# Side-chain changes in a nanobody designed against an ABM domain-containing protein

Target, an ABM domain-containing protein from Methanobacteriaceae: MIIVNATITAKPGKRDELISKSQDLIKATRLEPGCISYNLYASTEDEDALVMIEQWENKEVLDTHMQTEHFKAFGVAIGDILAEELGIDLYSAEKV

Starting nanobody (VHH): DVQLVESGGGLVQPGGSLRLSCAYSGSVSYFYSHDWYRQAPGKERELVAGIRYKFFIMADSTNYADSVKGRFTISRDSAKNTVYLQMNSLKPEDTAVYYCNARRKSGRRRYDYWGQGTQVTVSS

Predicted starting complex, target first:
Amino acid sequence: MIIVNATITAKPGKRDELISKSQDLIKATRLEPGCISYNLYASTEDEDALVMIEQWENKEVLDTHMQTEHFKAFGVAIGDILAEELGIDLYSAEKV
Amino acid sequence: DVQLVESGGGLVQPGGSLRLSCAYSGSVSYFYSHDWYRQAPGKERELVAGIRYKFFIMADSTNYADSVKGRFTISRDSAKNTVYLQMNSLKPEDTAVYYCNARRKSGRRRYDYWGQGTQVTVSS
């Protein structure tokens, strides 16, 4: 199982726009074969910080996800409202 | 941990070509940049070529030092976890140790990873 933490920093005042623009991505991604979970969270302490926490069956389905039209469309839609590059951590994990 | 390993350096005559490879392995992370730097004896390390990714592996840009524009090309093969530097029309002033660099972000922290370097020597 692959766990992804994608840290997202929105430009000031752009958090709610980023959340709104992510809804189609989230809905489509949850329908992909091998997507175990896909959830966006907002920080309670930093009004501009969010994280996408994802679980995937394996690296191959994650790589397929990054080639989808809904993933690419999301990247285009949010590019101008990001304050910084995404912070991305991948973990190979087993449930205990 | 992340490891970067350069290869493809060597001795070449002026006007020749080399292709450098940088393979990365270890803990899998997406990098927001890959760069090639070089350092000649007695000089400071300088940026040669770079790729940037604003959003994962998409929507990237490339940049080159003026001294290598039109001669060098950076590229990435994500399936092989490898970044390349194609070096054409090599000149004696291109003689240096070439280092690959990758940068990632975890939360708000930024991390640099460096290879050990590969020697390129251009002489007749």
């Amino acid at each position: 199982m692959i766990i992804v933490n994608a840290t997202i920093t929105a430009k000031p005042g752009k958090r709610d726009e980023l959340i709104s623009k992510s809804q189609d991505l989230i809905k489509a991604t949850r329908l992909e074969p091998g997507c175990i979970s896909y959830n966006l969270y907002a920080s309670t302490e930093d009004e501009d910080a969010l994280v996408m926490i994802e679980q995937w069956e394996n690296k191959e389905v994650l790589d397929t996800h990054m080639q989808t039209e809904h993933f690419k469309a999301f990247g285009v839609a949010i590019g101008d409202i990001l304050a910084e590059e995404l912070g991305i951590d991948l973990y190979s994990a087993e449930k205990v | 941990d992340v490891q970067l390993v350069e290869s493809g350096g060597g001795l070449v005559q002026p006007g020749g070509s080399l292709r450098l490879s940088c393979a990365y392995s270890g803990s899998v992370s997406y990098f927001y940049s890959h760069d090639w730097y070089r350092q000649a004896p007695g000089k400071e390390r300088e940026l040669v070529a770079g790729i940037r990714y604003k959003f994962f592996i998409m929507a990237d840009s490339t940049n080159y030092a003026d001294s290598v524009k039109g001669r060098f090309t950076i590229s990435r093969d994500s399936a092989k976890n490898t970044v390349y530097l194609q070096m054409n029309s090599l000149k004696p002033e291109d003689t240096a140790v070439y280092y690959c660099n990758a940068r990632r972000k975890s939360g708000r922290r930024r991390y640099d990873y460096w290879g050990q370097g590969t020697q390129v020597t251009v002489s007749s």

The site combined a largely hydrophobic face (target Met66, Phe71, Phe74, Ile78, Leu86 and Ile88) with an acidic region (target Asp46, Glu84, Glu85 and Asp89). In the starting binder, CDR2 covered the former, the basic CDR3 engaged the latter, and CDR1 touched both. Numbering is sequential along each chain, not by an antibody scheme.

All structures and binding effects described here were computed, not measured. Each trial altered the working design, the best so far, and was compared with it.

## Trial 1: F55Y

F55Y, in CDR2, was predicted to be deleterious. Binder Phe55 had packed against target Phe71, Phe74, Gly75, Ile78 and Leu86. Tyrosine instead touched target Gly79 and Leu82 and hydrogen-bonded to the Gly79 backbone, probably a poor exchange for that hydrophobic burial. The starting design was retained.

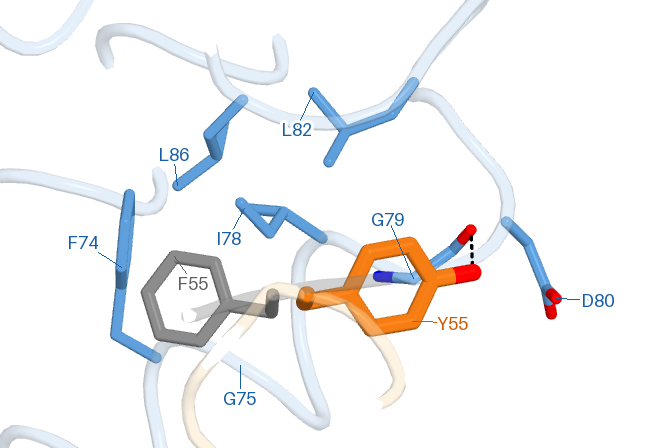
F55Y, with the old side chain gray, the new one orange and target residues, including Phe74, Gly79 and Leu86, blue. Here and below, any dashes link polar atoms that lie close in one sampled model; the text goes by what most predictions agree on, which may be fewer bonds.

## Trial 2: F56Y and S106F

With F56Y in CDR2 and S106F in CDR3, the modelled interaction got much weaker. Binder Phe56 had rested on target Phe71, Leu86 and Ile88, while binder Ser106 had hydrogen-bonded to target Asp89, which a phenylalanine side chain cannot do. The variant could not be placed reliably, leaving the cause unresolved. Both changes were dropped.

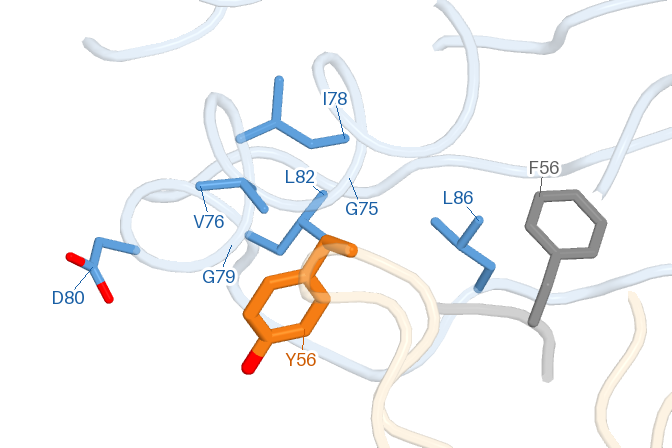
F56Y, with the variant laid onto the earlier pose, near target Gly75, Ile78 and Leu86.

## Trial 3: F55Y and R108N

Pairing F55Y with R108N in CDR3 was predicted to be deleterious. Neutral asparagine could not reproduce the salt bridge from binder Arg108 to target Asp46, and F55Y had already fared poorly alone. No dependable pose emerged, and neither change was kept.

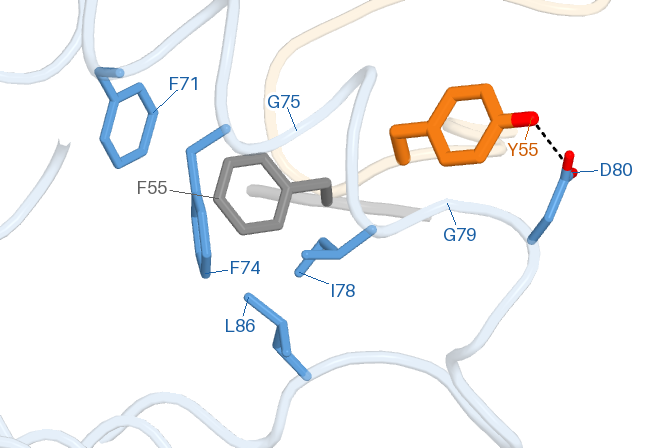
F55Y beside target Phe71, Phe74, Ile78 and Leu86.

## Trial 4: Y30V

Y30V, in CDR1, was predicted to be beneficial. Binder Tyr30 had lain against target Met66 and Ile88, whereas valine packed on the strand residues Ile88 and Leu90. Binder Ile57 now reached target Met66, although binder Lys105 lost contact with target Gly87. A compact nonpolar side chain may have fitted this strand better, and Val30 entered the working design.

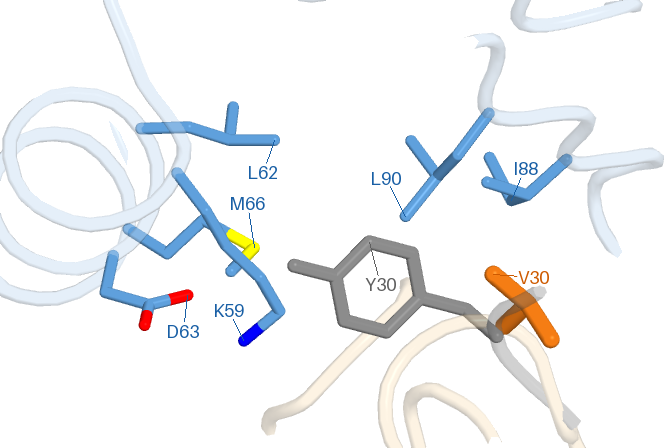
Y30V among target Met66, Ile88 and Leu90.

## Trial 5: S27K and R104T

The modelled interaction weakened with S27K in CDR1 and R104T in CDR3. Binder Ser27 had only grazed the target, but Arg104 had formed a salt bridge with target Asp89 and a hydrogen bond to the Ile88 backbone. Neither replacement made a persistent contact. Losing the arginine was the likelier cause, and the pair was discarded.

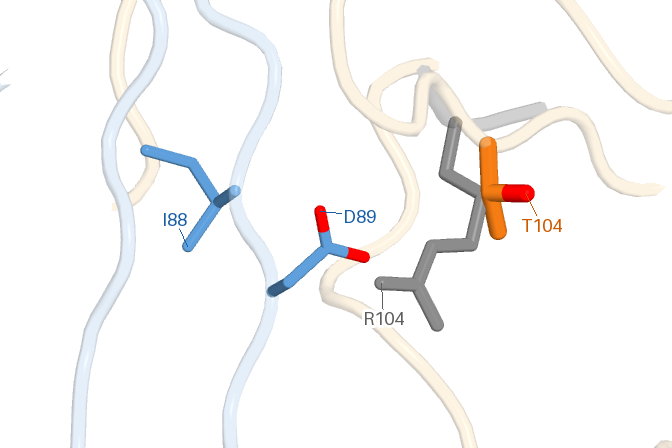
R104T next to target Ile88 and Asp89.

## Trial 6: M58Q and R110K

Together, M58Q in CDR2 and R110K in CDR3 made the modelled interaction stronger. Binder Met58 had packed on target Lys72 and Gly75, which glutamine merely brushed. Binder position 110 gave up its salt bridge to target Glu85, and binder Phe55 lost contact with target Phe74. These losses did not explain the gain, but both changes were carried forward.

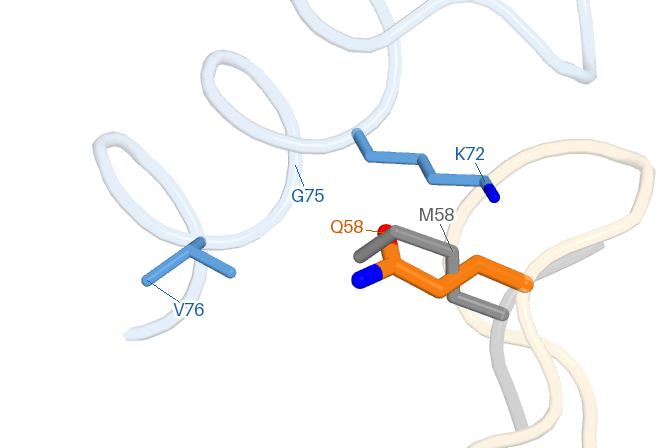
M58Q alongside target Lys72, Gly75 and Val76.

## Trial 7: F55Y and K105Y

F55Y combined with K105Y in CDR3 was predicted to be beneficial. Binder Tyr55 kept the phenylalanine's contacts with target Phe71 and Leu86 but exchanged Gly75, Ile78 and Leu82 for Met66 and Ile88, a different placement from trial 1.

Binder Tyr105 packed on target Glu84 and Glu85, giving up the lysine's salt bridge to Glu84 and its hydrogen bonds to the Glu85 and Ile88 backbones. Nearby, the binder's Gly107 backbone and Arg108 gained hydrogen bonds to target Asp89 and Thr9, respectively. Both loops apparently settled differently, so neither change could be credited alone. Both joined the working design.

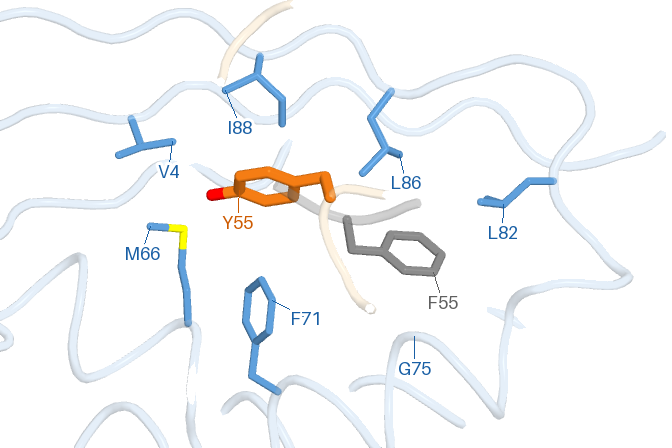
F55Y with target Met66, Phe71, Leu86 and Ile88.

## Trial 8: Y55M

Y55M weakened the modelled interaction. Methionine still touched target Phe71 and Leu86 but lost Met66 and Ile88, suggesting that a flexible chain covered this patch less well than a broad ring. Binder Tyr55 stayed.

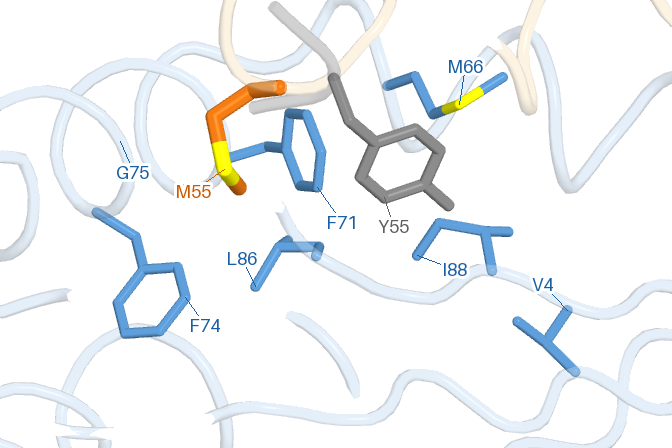
Y55M amid target Met66, Phe71, Leu86 and Ile88.

## Trial 9: Y32V and Y55I

Y32V in CDR1, made with Y55I, was predicted to be strongly deleterious. Binder Val32 still touched target Glu85, and binder Ile55 kept the tyrosine's partners except target Leu86. In CDR3, Tyr105 lost its contact with target Glu84, and Gly107 and Arg108 lost their hydrogen bonds to target Asp89 and Thr9. Removing both rings may have unsettled the wider interface, and the changes were rejected.

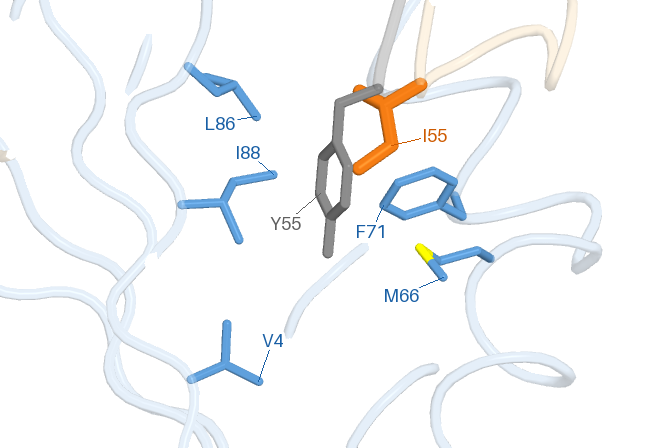
Y55I facing target Met66, Phe71, Leu86 and Ile88.

## Trial 10: G107K

With G107K in CDR3, the modelled interaction became far weaker. Binder Gly107 had hydrogen-bonded through its backbone to target Asp89, whereas the variant had no reliable pose. Despite the nearby acid, the loop may have needed glycine's small size or backbone freedom. Glycine was retained.

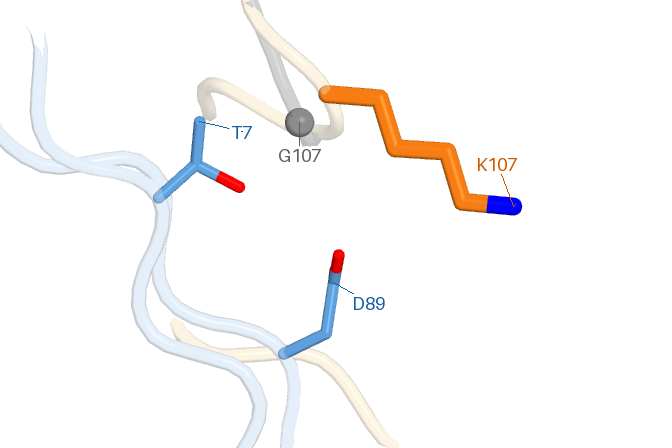
G107K near target Thr7 and Asp89.

## Trial 11: Y32F

Y32F was predicted to be deleterious and was not adopted. Both rings packed on target Glu85, so the contacts offered no explanation. The tyrosine hydroxyl may simply have suited these polar surroundings better.

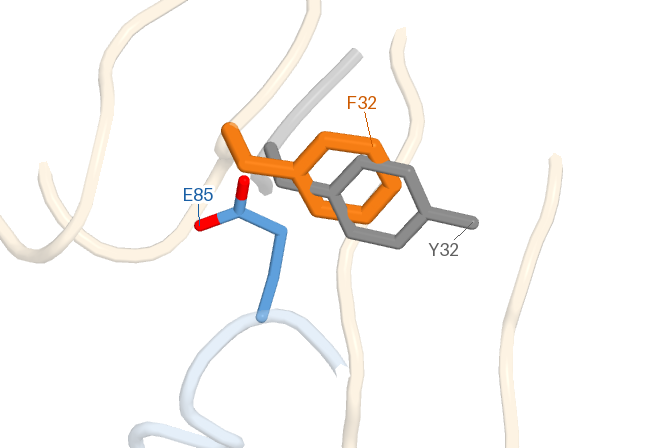
Y32F against target Glu85.

## Trial 12: S106L and R108G

S106L and R108G together greatly weakened the modelled interaction. Binder Ser106 had hydrogen-bonded to target Asp89, and binder Arg108 had formed salt bridges with target Asp46 and Glu84 while packing on and hydrogen-bonding to Thr9. Their replacements made only glancing contacts. The pose shifted, and binder Arg104 also lost its bonds to target Ile88 and Asp89. New packing by binder Lys54 and Tyr105 apparently could not replace this polar network, and both changes were abandoned.

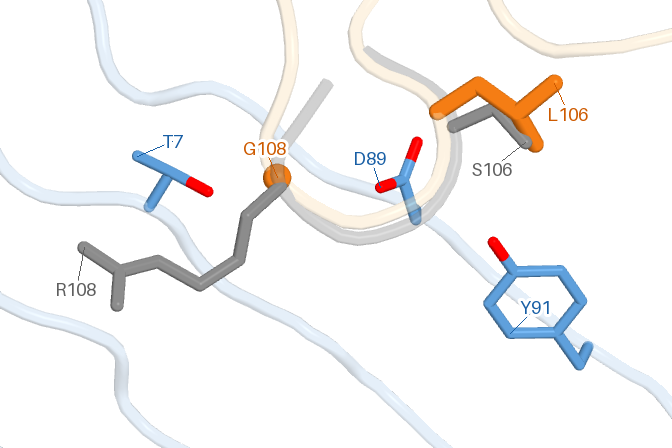
S106L and R108G, with the old binder laid onto the new pose, near target Thr7, Asp89 and Tyr91.

## Trial 13: R104Q

The prediction for R104Q was deleterious. Glutamine, shorter and uncharged, kept neither the salt bridge to target Asp89 nor the hydrogen bond to the Ile88 backbone. Binder Arg108 also lost its salt bridge to target Glu84 while gaining contact with Ala49. Polarity alone seemed insufficient, and binder Arg104 remained.

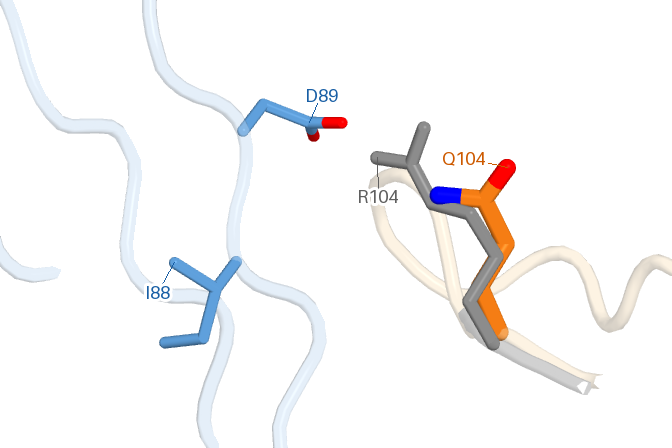
R104Q beside target Ile88 and Asp89.

## Trial 14: R104L

R104L was predicted to be strongly deleterious. The variant could not be positioned with confidence, but a leucine side chain offers neither charge for target Asp89 nor a donor for the Ile88 backbone. The working design was unchanged.

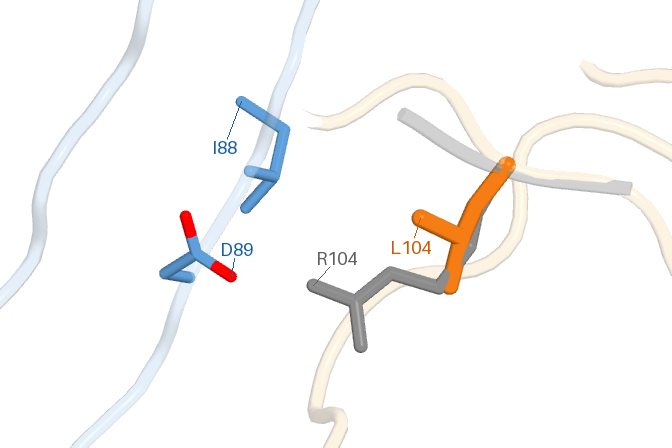
R104L, with the variant laid onto the earlier pose, near target Ile88 and Asp89.

## Trial 15: G107R

G107R made the modelled interaction much weaker and was set aside. As with lysine, no trustworthy pose was obtained. The backbone contact from binder Gly107 to target Asp89 seemed incompatible with a long basic side chain.

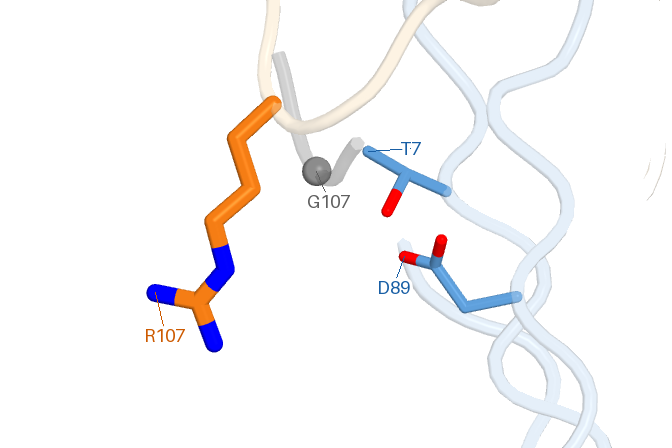
G107R close to target Thr7 and Asp89.

## Trial 16: R108S

R108S was predicted to be deleterious. Serine only skimmed target Thr7 and Glu84, losing the arginine's contacts with Thr9 and its salt bridges to Asp46 and Glu84. This position probably required both reach and charge, and binder Arg108 was kept.

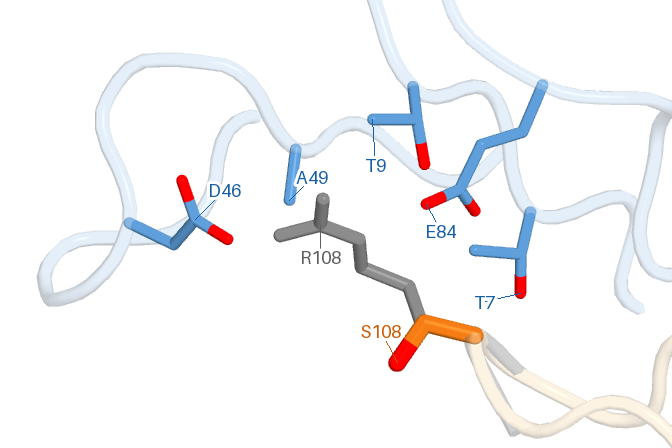
R108S with target Thr7, Thr9, Asp46 and Glu84.

## Trial 17: R104Y and R108H

The modelled interaction got weaker with R104Y and R108H. Binder Tyr104 made no lasting contact. Binder His108 packed on target Thr7, Ile8, Ala49 and Leu50 and hydrogen-bonded to Thr9 and the Leu50 backbone, while binder Gly107 switched from target Asp89 to Thr7. These gains apparently did not offset the salt bridges lost with both arginines, and neither change was retained.

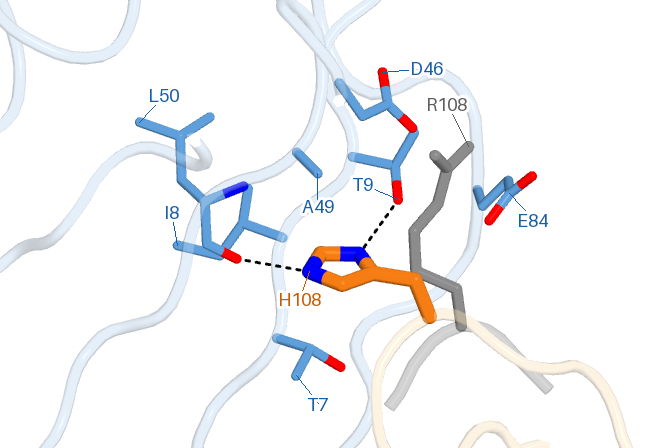
R108H among target Thr7, Thr9, Asp46, Ala49 and Leu50.

## The final design and what the target favors

The best design was that of trial 7, carrying Y30V, F55Y, M58Q, K105Y and R110K. Its interface was modelled with confidence, and its predicted interaction was far stronger than that of the starting design.

Final sequence: DVQLVESGGGLVQPGGSLRLSCAYSGSVSVFYSHDWYRQAPGKERELVAGIRYKYFIQADSTNYADSVKGRFTISRDSAKNTVYLQMNSLKPEDTAVYYCNARRYSGRRKYDYWGQGTQVTVSS

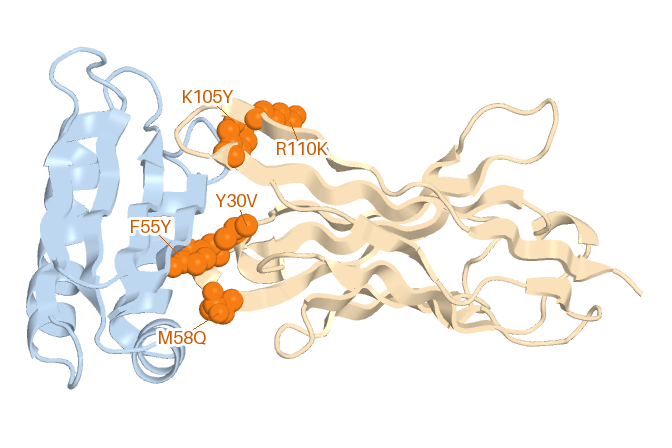
The final complex, with the target pale blue, the binder pale orange and side chains differing from the start as orange spheres.

On the hydrophobic face, the predictions favored aromatic coverage. Binder Tyr55 spanned target Met66, Phe71, Leu86 and Ile88, while binder Phe56 covered target Phe71, Phe74, Gly75, Ile78 and Leu86. Tyr55 outperformed methionine but was itself favorable only alongside other changes. A small nonpolar residue suited binder position 30, against target Ile88 and Leu90, and tyrosine was preferred at binder position 32, beside target Glu85.

In the acidic region, the predictions favored precisely placed charges and hydrogen bonds. Binder Arg104, Ser106 and the Gly107 backbone converged on target Asp89, and binder Arg108 linked target Thr9, Asp46 and Glu84. Positive charge was not needed everywhere, since Tyr105 served in place of lysine and Arg110 could be replaced. The changes to avoid were replacing Arg104 or Arg108 with uncharged residues, putting long basic side chains at position 107 and, on evidence from paired changes only, placing bulky hydrophobic residues at position 106.